Side-chain substitutions in a nanobody against a bacterial transcriptional regulator

The starting design is a nanobody modelled against a helix end and the adjoining loop of the anaerobic benzoate catabolism transcriptional regulator from Bacillota. All structures here are computer models, and every effect on binding is predicted from them rather than measured.

Target sequence, possibly a single domain of the protein: MENNLDNSMILTLFGEQVKNFRTKQYLTQAELAEKSHLHRNSIVLIENGKQNPTLTLMYKLSFALNVKMKDLVDDL

Starting nanobody: QVQLQESGGGLVQAGDSLRLSCTTSGSTSSINITGWFRQAPGEEREFGASIDRDGSTLYADSVKGRFTISRDNAKNTVYLQMNSLKAEDTAVYYCAALRLLDPSGGSQDKYWGQGTQVTVSS

Predicted complex (target, then binder):
């Protein structure tokens, strides 16, 4: 059985989950950046699958979004 | 243009239940998310719960397990069933609707109701 998830697809799916939890809480990308103590451009790149988040960055996002880290990777 | 009207607030005792309703009118077909926020006097507005077009929900930890959001599309109404109410749930509850203006959701139109007071006496 072949796992067809390459790095780009993994990052895209993760970014889509970040966007989903952000929008459900009525947050703009700028507001999430403020809550997570990240630059707005980092949020944009992560949500578009263009930046590979570190484990600690994933944790910061989960905390800012008031979800568990597992929820951010649920679709992977 | 979207208008939101909340109802169902009131004064209750701790442990009681209350159901809030939010009826939407206007250009409702473009709304992506509907939900509830709350604000106690002197506090910042706090996210409570939301529901999207697919019926997927999200709850703040402070209300998870006690509050349930649901939708009746035929009535253009979203409900917040609040059980096991506590004094710290006392707040003005606002219905909110979100229209996403671009695919990323970075640009948004937010619509707010007037709010309905919920007071929980201990």
């Amino acid at each position: 059985m072949e796992n067809n998830l390459d790095n780009s697809m993994i990052l895209t799916l993760f970014g889509e989950q970040v966007k989903n939890f952000r929008t459900k809480q009525y947050l703009t990308q700028a507001e999430l950046a403020e809550k997570s103590h990240l630059h707005r451009n980092s949020i944009v790149l992560i949500e578009n699958g263009k930046q590979n988040p570190t484990l600690t960055l994933m944790y910061k996002l989960s905390f800012a979004l008031n979800v568990k880290m597992k929820d951010l990777v649920d679709d992977l | 243009q979207v208008q939101l009207q909340e109802s169902g607030g009131g004064l209750v005792q701790a442990g009681d239940s209350l159901r809030l309703s939010c009826t939407t009118s206007g250009s409702t077909s473009s709304i992506n998310i509907t939900g509830w926020f709350r604000q106690a006097p002197g506090e910042e507005r706090e996210f409570g719960a939301s529901i999207d077009r697919d019926g997927s929900t999200l709850y703040a930890d402070s209300v998870k397990g006690r509050f349930t959001i649901s939708r009746d599309n035929a009535k253009n109404t979203v409900y917040l069933q609040m059980n096991s109410l506590k004094a710290e749930d006392t707040a003005v509850y606002y219905c909110a609707a979100l229209r996403l203006l671009d695919p990323s959701g970075g640009s948004q139109d937010k619509y707010w109701g007037q709010g309905t007071q919920v007071t929980v006496s201990s």

Numbering runs sequentially along each chain and follows no antibody scheme. Target Tyr26 lies among the nanobody's Ile33, Phe37, Ala96 and Leu98 and hydrogen-bonds to the backbone of Gly35 and Ala96. CDR2 gathers around target Lys24, while CDR3 runs past target Arg22, Thr23 and Thr28 and forms a salt bridge from its Lys110 to target Glu31. Each variant is made from, and compared with, the best design so far, called the baseline.

The first variant puts histidine in place of Gly105, a CDR3 residue whose backbone hydrogen-bonds to target Arg22. The predicted effect is strongly negative. No reliable model of the complex emerges, so any explanation is an inference, but the loop may need glycine's small size or backbone freedom.

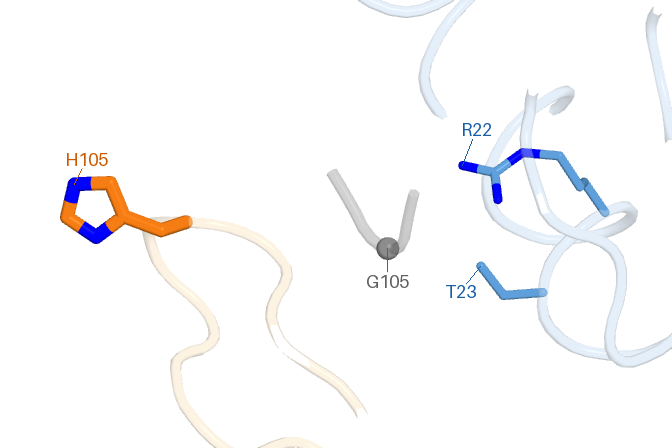
Histidine (orange) in place of Gly105 (gray), overlaid on the earlier pose, with target Arg22 and Thr23 (blue). Here and below, any dashes link polar atoms that lie close in one sampled model; some don't hold up in repeat predictions, and the text doesn't count them.

The next has tryptophan in place of Gly105 and aspartate in place of Ser56, which hydrogen-bonds from CDR2 to target Lys24. Again the predicted effect is strongly negative, and the nanobody's placement is uncertain. The large indole may crowd the loop, although the aspartate could also contribute.

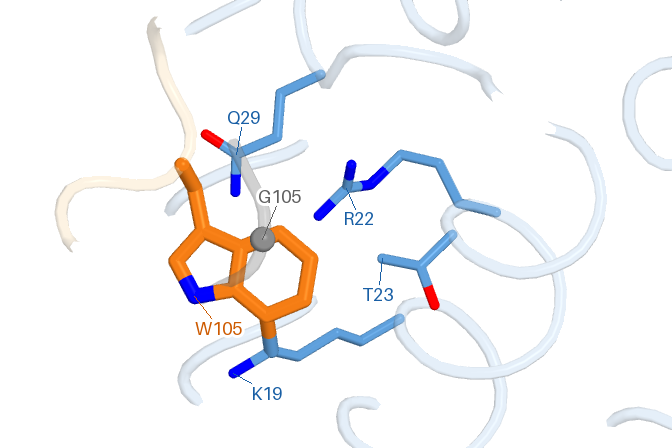
Tryptophan in place of Gly105, with target Lys19, Arg22, Thr23 and Gln29.

Methionine in place of Ala96 comes with alanine in place of Leu98. Both original CDR3 residues lie against target Tyr26, and the leucine also meets target Thr23. The pair has a strongly negative predicted effect and yields no dependable pose. Redistributing bulk probably distorts the pocket around the tyrosine.

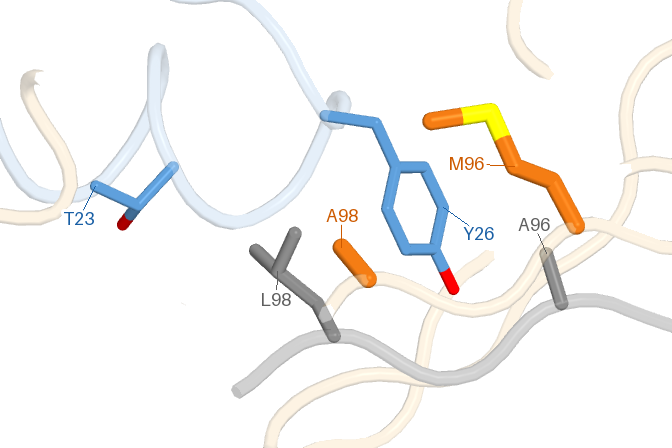
Methionine in place of Ala96 and alanine in place of Leu98, with target Thr23 and Tyr26.

Glutamine in place of Ala96 alters that same contact with target Tyr26 on its own. The predicted effect is strongly negative, with no settled binding position. A long side chain here may take up room that the tyrosine needs, which would also fit the methionine result.

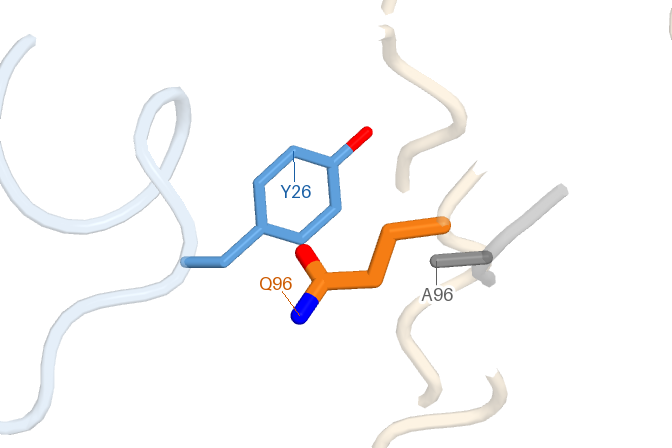
Glutamine in place of Ala96, with target Tyr26.

Another variant combines serine in place of Gly35, in CDR1, with lysine in place of Gly105. These glycines make backbone hydrogen bonds to target Tyr26 and Arg22, respectively. The prediction is strongly negative, and the complex cannot be modelled with confidence. Either site may lack space for a side chain.

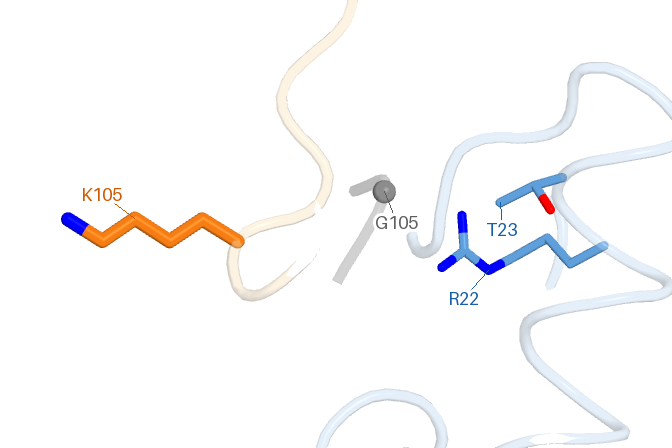
Lysine in place of Gly105, overlaid on the earlier pose, with target Arg22 and Thr23.

Alanine in place of Gly35 revisits the position bonded to target Tyr26, together with leucine in place of Gly106, which only grazes target Arg22, Thr28 and Gln29. A strongly negative predicted effect follows, without a trustworthy pose. Even a methyl group may crowd the tyrosine, but the leucine's share is unknown.

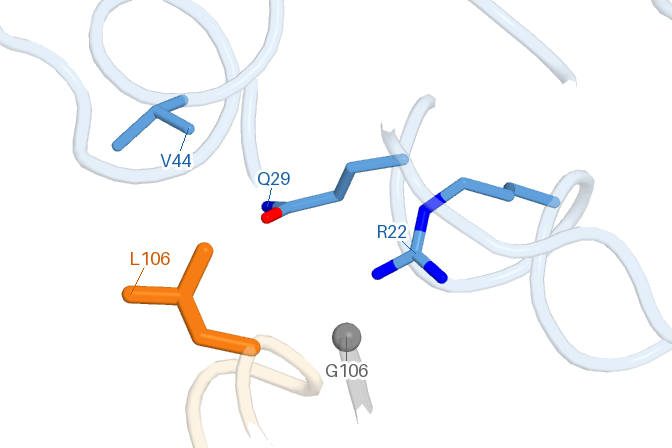
Leucine in place of Gly106, with target Arg22, Gln29 and Val44.

Glutamate in place of Gly106 changes that lightly engaged CDR3 position alone. The predicted effect is positive, and this variant becomes the baseline. The glutamate rests against target Gln29, hydrogen-bonds to its backbone and forms a salt bridge with target Arg40. A carboxylate that reaches both a backbone donor and a positive charge plausibly explains the gain.

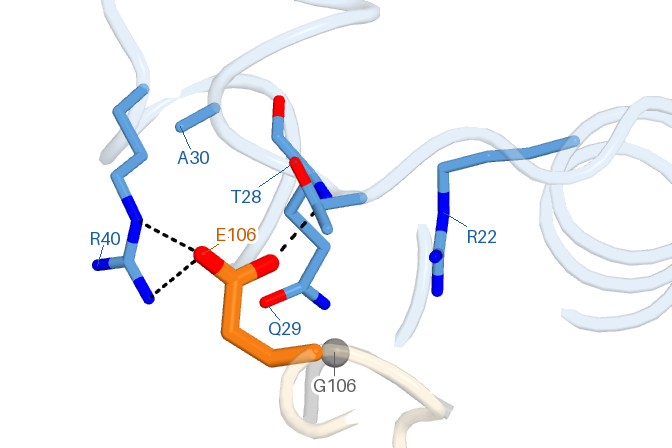
Glutamate in place of Gly106, with target Arg22, Thr28, Gln29, Ala30 and Arg40.

Next comes proline in place of Gly105, which in this baseline only brushes target Arg22 and Thr23. Its predicted effect is strongly negative, leaving the pose unresolved. Proline restricts the backbone and has no amide hydrogen, so the result suggests that glycine matters for the loop's shape.

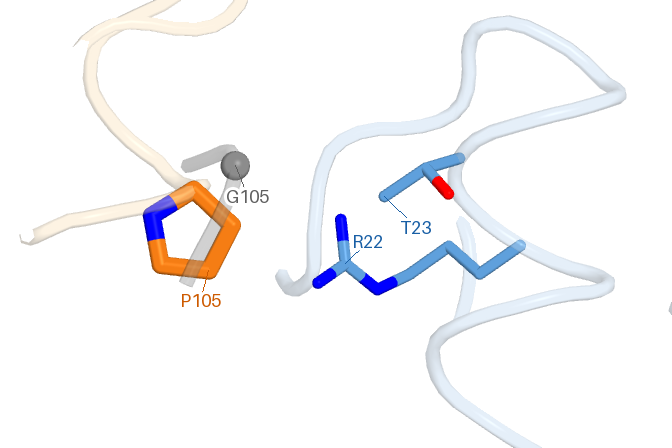
Proline in place of Gly105, with target Arg22 and Thr23.

Phenylalanine in place of Leu100, a CDR3 contact with target Thr23, is paired with glycine in place of Glu106, the partner of target Gln29 and Arg40. The predicted effect is positive, and both substitutions enter the baseline. Phe100 still lies against target Thr23, Gly106 makes a main-chain hydrogen bond with the backbone of target Gln29, and framework Phe47 gains contact with target Lys24. The salt bridge to target Arg40 disappears, as does a backbone bond from Pro103 to target Lys19. Because this design differs from the start only at position 100, phenylalanine accounts for the net gain, perhaps because its broad ring seats the loop better.

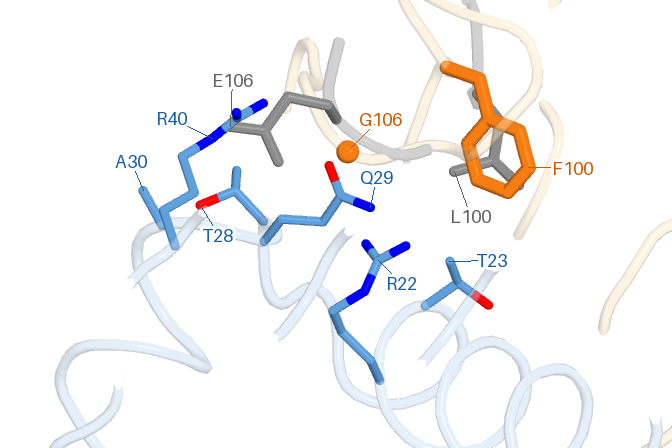
Glycine in place of Glu106 and phenylalanine in place of Leu100, with target Arg22, Thr23, Thr28, Gln29, Ala30 and Arg40.

The following variant has glycine in place of Ser50 and tyrosine in place of Ser104. Ser50 hydrogen-bonds to the backbone of target Lys24, while Ser104 uses its own backbone to bond to target Arg22. The predicted effect is strongly negative, and no convincing complex results. The lost hydroxyl in CDR2 or the added bulk in CDR3 could be responsible.

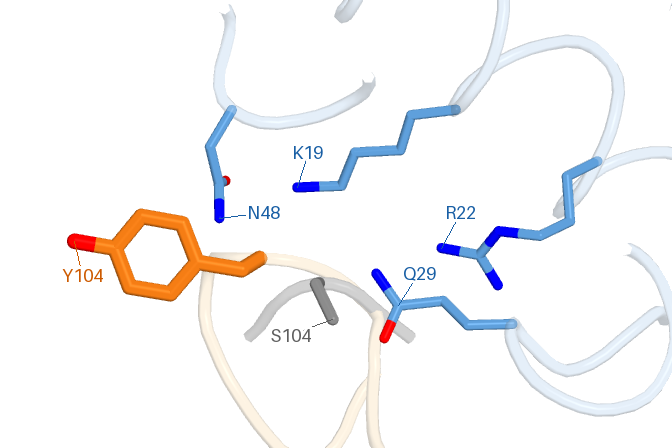
Tyrosine in place of Ser104, with target Lys19, Arg22, Gln29 and Asn48.

Tyrosine in place of Ser104 then appears with arginine in place of Ser30, a CDR1 residue without consistent target contact. This too is strongly negative in the prediction, with an uncertain pose. The shared tyrosine is the simplest suspect, although neither variant isolates it.

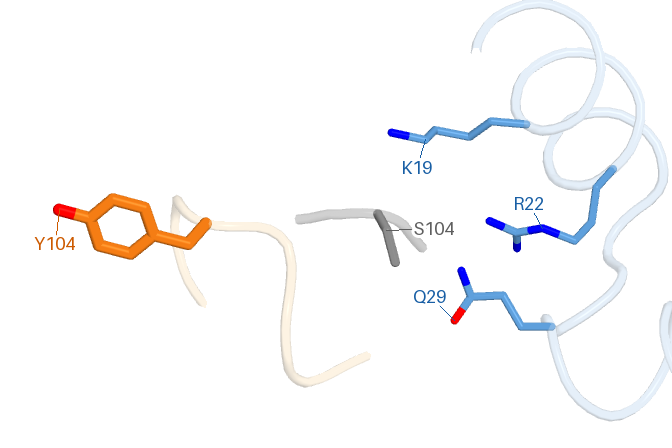
Tyrosine in place of Ser104, overlaid on the earlier pose, with target Lys19, Arg22 and Gln29.

Tyrosine in place of Ile33 changes a CDR1 side chain nestled against target Thr23, Lys24 and Tyr26. The predicted effect is strongly negative, and the nanobody cannot be placed reliably. A long, rigid ring may fit poorly in the space that isoleucine fills.

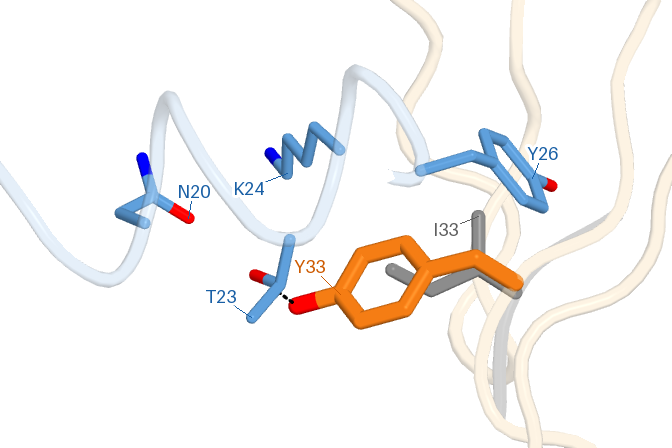
Tyrosine in place of Ile33, with target Asn20, Thr23, Lys24 and Tyr26.

At the same site, glutamate in place of Ile33 accompanies tyrosine in place of Ser107, which skims target Thr28. Together they have a strongly negative predicted effect and give no credible pose. Burying a charge beside target Tyr26 would probably be costly, though the CDR3 substitution may matter too.

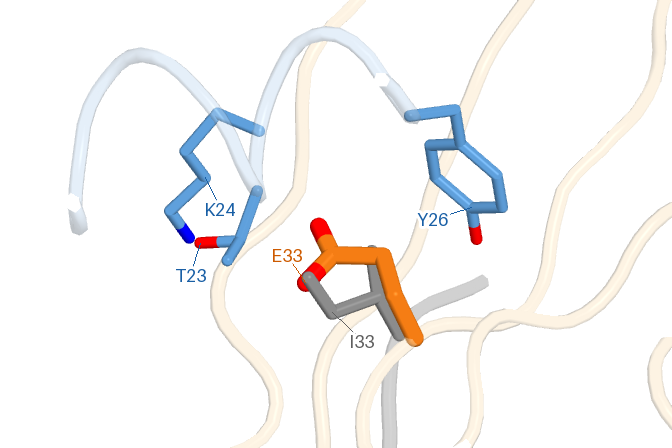
Glutamate in place of Ile33, with target Thr23, Lys24 and Tyr26.

Leucine in place of Phe100 and glycine in place of Ser104 alter the residues that meet target Thr23 and Arg22, respectively. The predicted effect is strongly negative. Both local contacts survive, but Gly106 loses its bond to target Gln29, and the hydrogen bond from Gln108 moves from the backbone of target Leu27 to that of Tyr26. CDR3 appears to shift, which suggests that substitutions can act well beyond their own contacts.

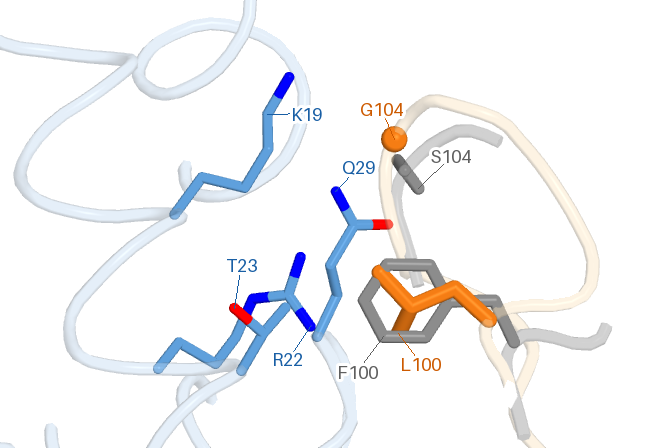
Glycine in place of Ser104 and leucine in place of Phe100, with target Lys19, Arg22, Thr23 and Gln29.

Aspartate in place of Thr34 is combined with methionine in place of Gln108. The threonine has only marginal contact with target Tyr26, whereas the glutamine bonds to the backbone of target Leu27 and leans on Thr28. Here the predicted effect is positive, and both substitutions are carried forward. Met108 trades the hydrogen bond for packing along target Tyr26, Leu27 and Thr28, Asp34 stays marginal, and Phe47 loses contact with target Lys24. A flexible nonpolar chain lying along the target loop is a plausible cause, but an indirect contribution from the aspartate cannot be excluded.

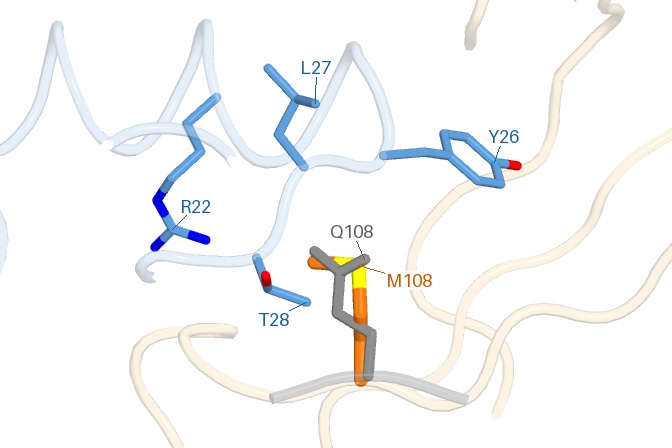
Methionine in place of Gln108, with target Arg22, Tyr26, Leu27 and Thr28.

Asparagine in place of Asp52, the salt-bridge partner of target Lys24, comes with glycine in place of Leu98, which flanks target Tyr26. The predicted effect is roughly neutral, so the baseline stands. Both new residues make only faint contact, Ile33 loses target Thr23, and Met108 loses target Leu27 and Thr28, while the Asp34 backbone gains a bond to target Tyr26. The contacts do not explain why these losses cost so little.

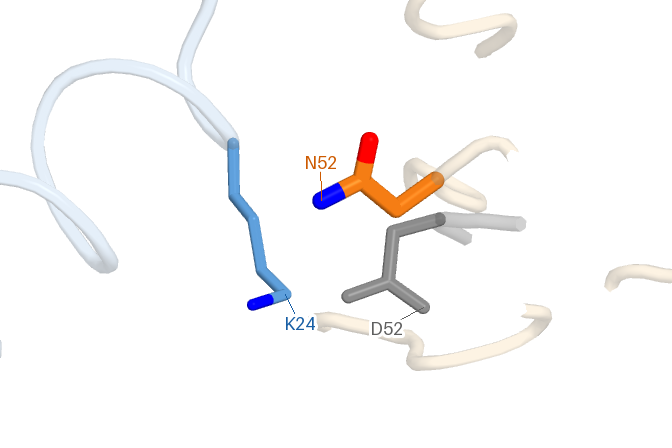
Asparagine in place of Asp52, with target Lys24.

Tyrosine in place of Ile33 returns on the current baseline, where the isoleucine touches target Thr23, Lys24 and Tyr26 and also bonds to Tyr26 through its backbone. The predicted effect is negative. Tyr33 keeps these contacts and adds a hydrogen bond to target Thr23, and the Asp34 backbone gains one to target Tyr26, but Asp52 no longer packs against target Lys24. The ring may disturb its neighbours more than the added bonds repay.

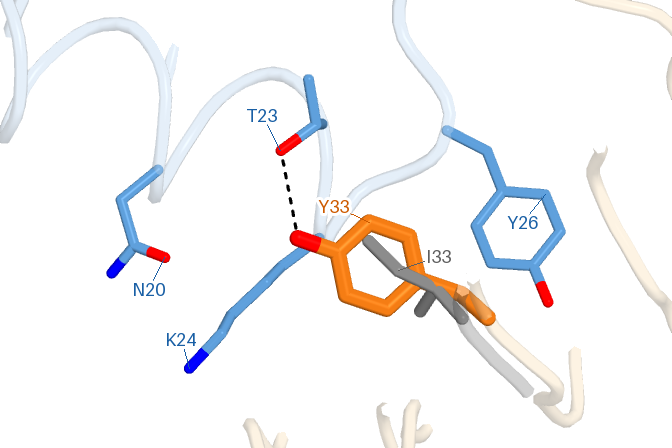
Tyrosine in place of Ile33, with target Asn20, Thr23, Lys24 and Tyr26.

Threonine in place of Asp52 and proline in place of Phe100 replace the partners of target Lys24 and Thr23, respectively. The outcome is a strongly negative predicted effect with no well-defined pose. Since an earlier variant tolerates losing the charge at position 52, likelier causes are threonine's branching or the exchange of an aromatic ring for a backbone constraint.

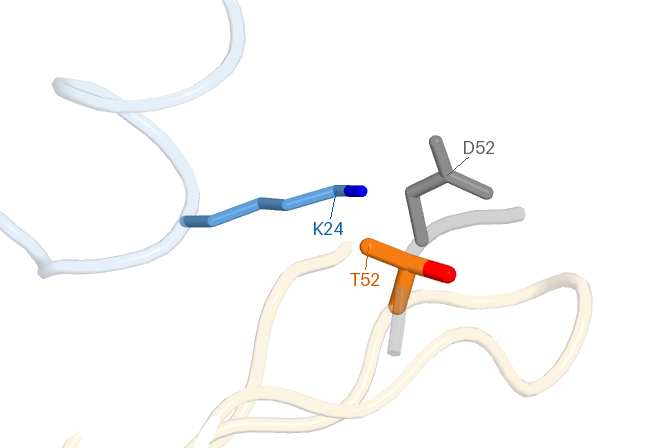
Threonine in place of Asp52, with target Lys24.

Valine in place of Ile33, against target Thr23, Lys24 and Tyr26, is paired with leucine in place of Ser56, which hydrogen-bonds to target Lys24. The predicted effect is negative. Val33 retains only the packing and backbone bond with target Tyr26, and Leu56 scarcely reaches the lysine. Reduced packing, the missing hydroxyl or both probably account for the decline.

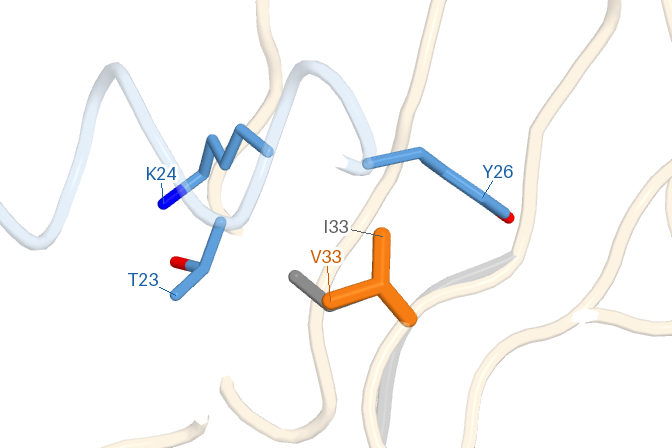
Valine in place of Ile33, with target Thr23, Lys24 and Tyr26.

The best design overall carries aspartate in place of Thr34, phenylalanine in place of Leu100 and methionine in place of Gln108. Relative to the start, the predicted effect is strongly positive, and the interface is modelled with moderate confidence.

Final nanobody: QVQLQESGGGLVQAGDSLRLSCTTSGSTSSINIDGWFRQAPGEEREFGASIDRDGSTLYADSVKGRFTISRDNAKNTVYLQMNSLKAEDTAVYYCAALRFLDPSGGSMDKYWGQGTQVTVSS

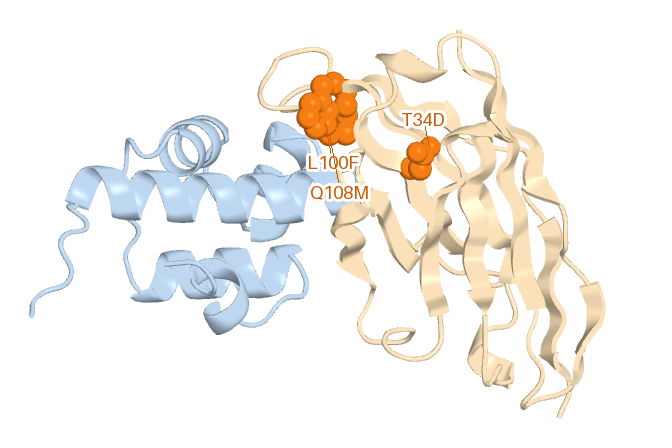
The final complex, with the target in pale blue, the nanobody in pale orange and the side chains that differ from the start as orange spheres.

The predictions favor a binder that encloses target Tyr26 without crowding it, with small residues at Gly35 and Ala96 and nonpolar walls from Ile33 and Phe37. Isoleucine fares better than tyrosine at position 33, even when tyrosine adds a hydrogen bond. Around target Lys24, they favor the polar Ser50, Asp52 and Ser56, backed by Leu58, although the salt bridge appears dispensable in at least one combination.

In CDR3, the favored design sets aromatic Phe100 against target Thr23, lays Met108 along the target loop (tested only together with Asp34) and pairs Lys110 with target Glu31. It keeps Ser104 and Gly105, whose backbones meet target Arg22. Position 106 can engage target Gln29 as glycine or, in the Leu100 background, as glutamate. The predictions argue most directly against replacing Gly105 or enlarging Ala96. Less certainly, because these substitutions come only in pairs, they also argue against a side chain at position 35, a charge at 33 or bulk at 104.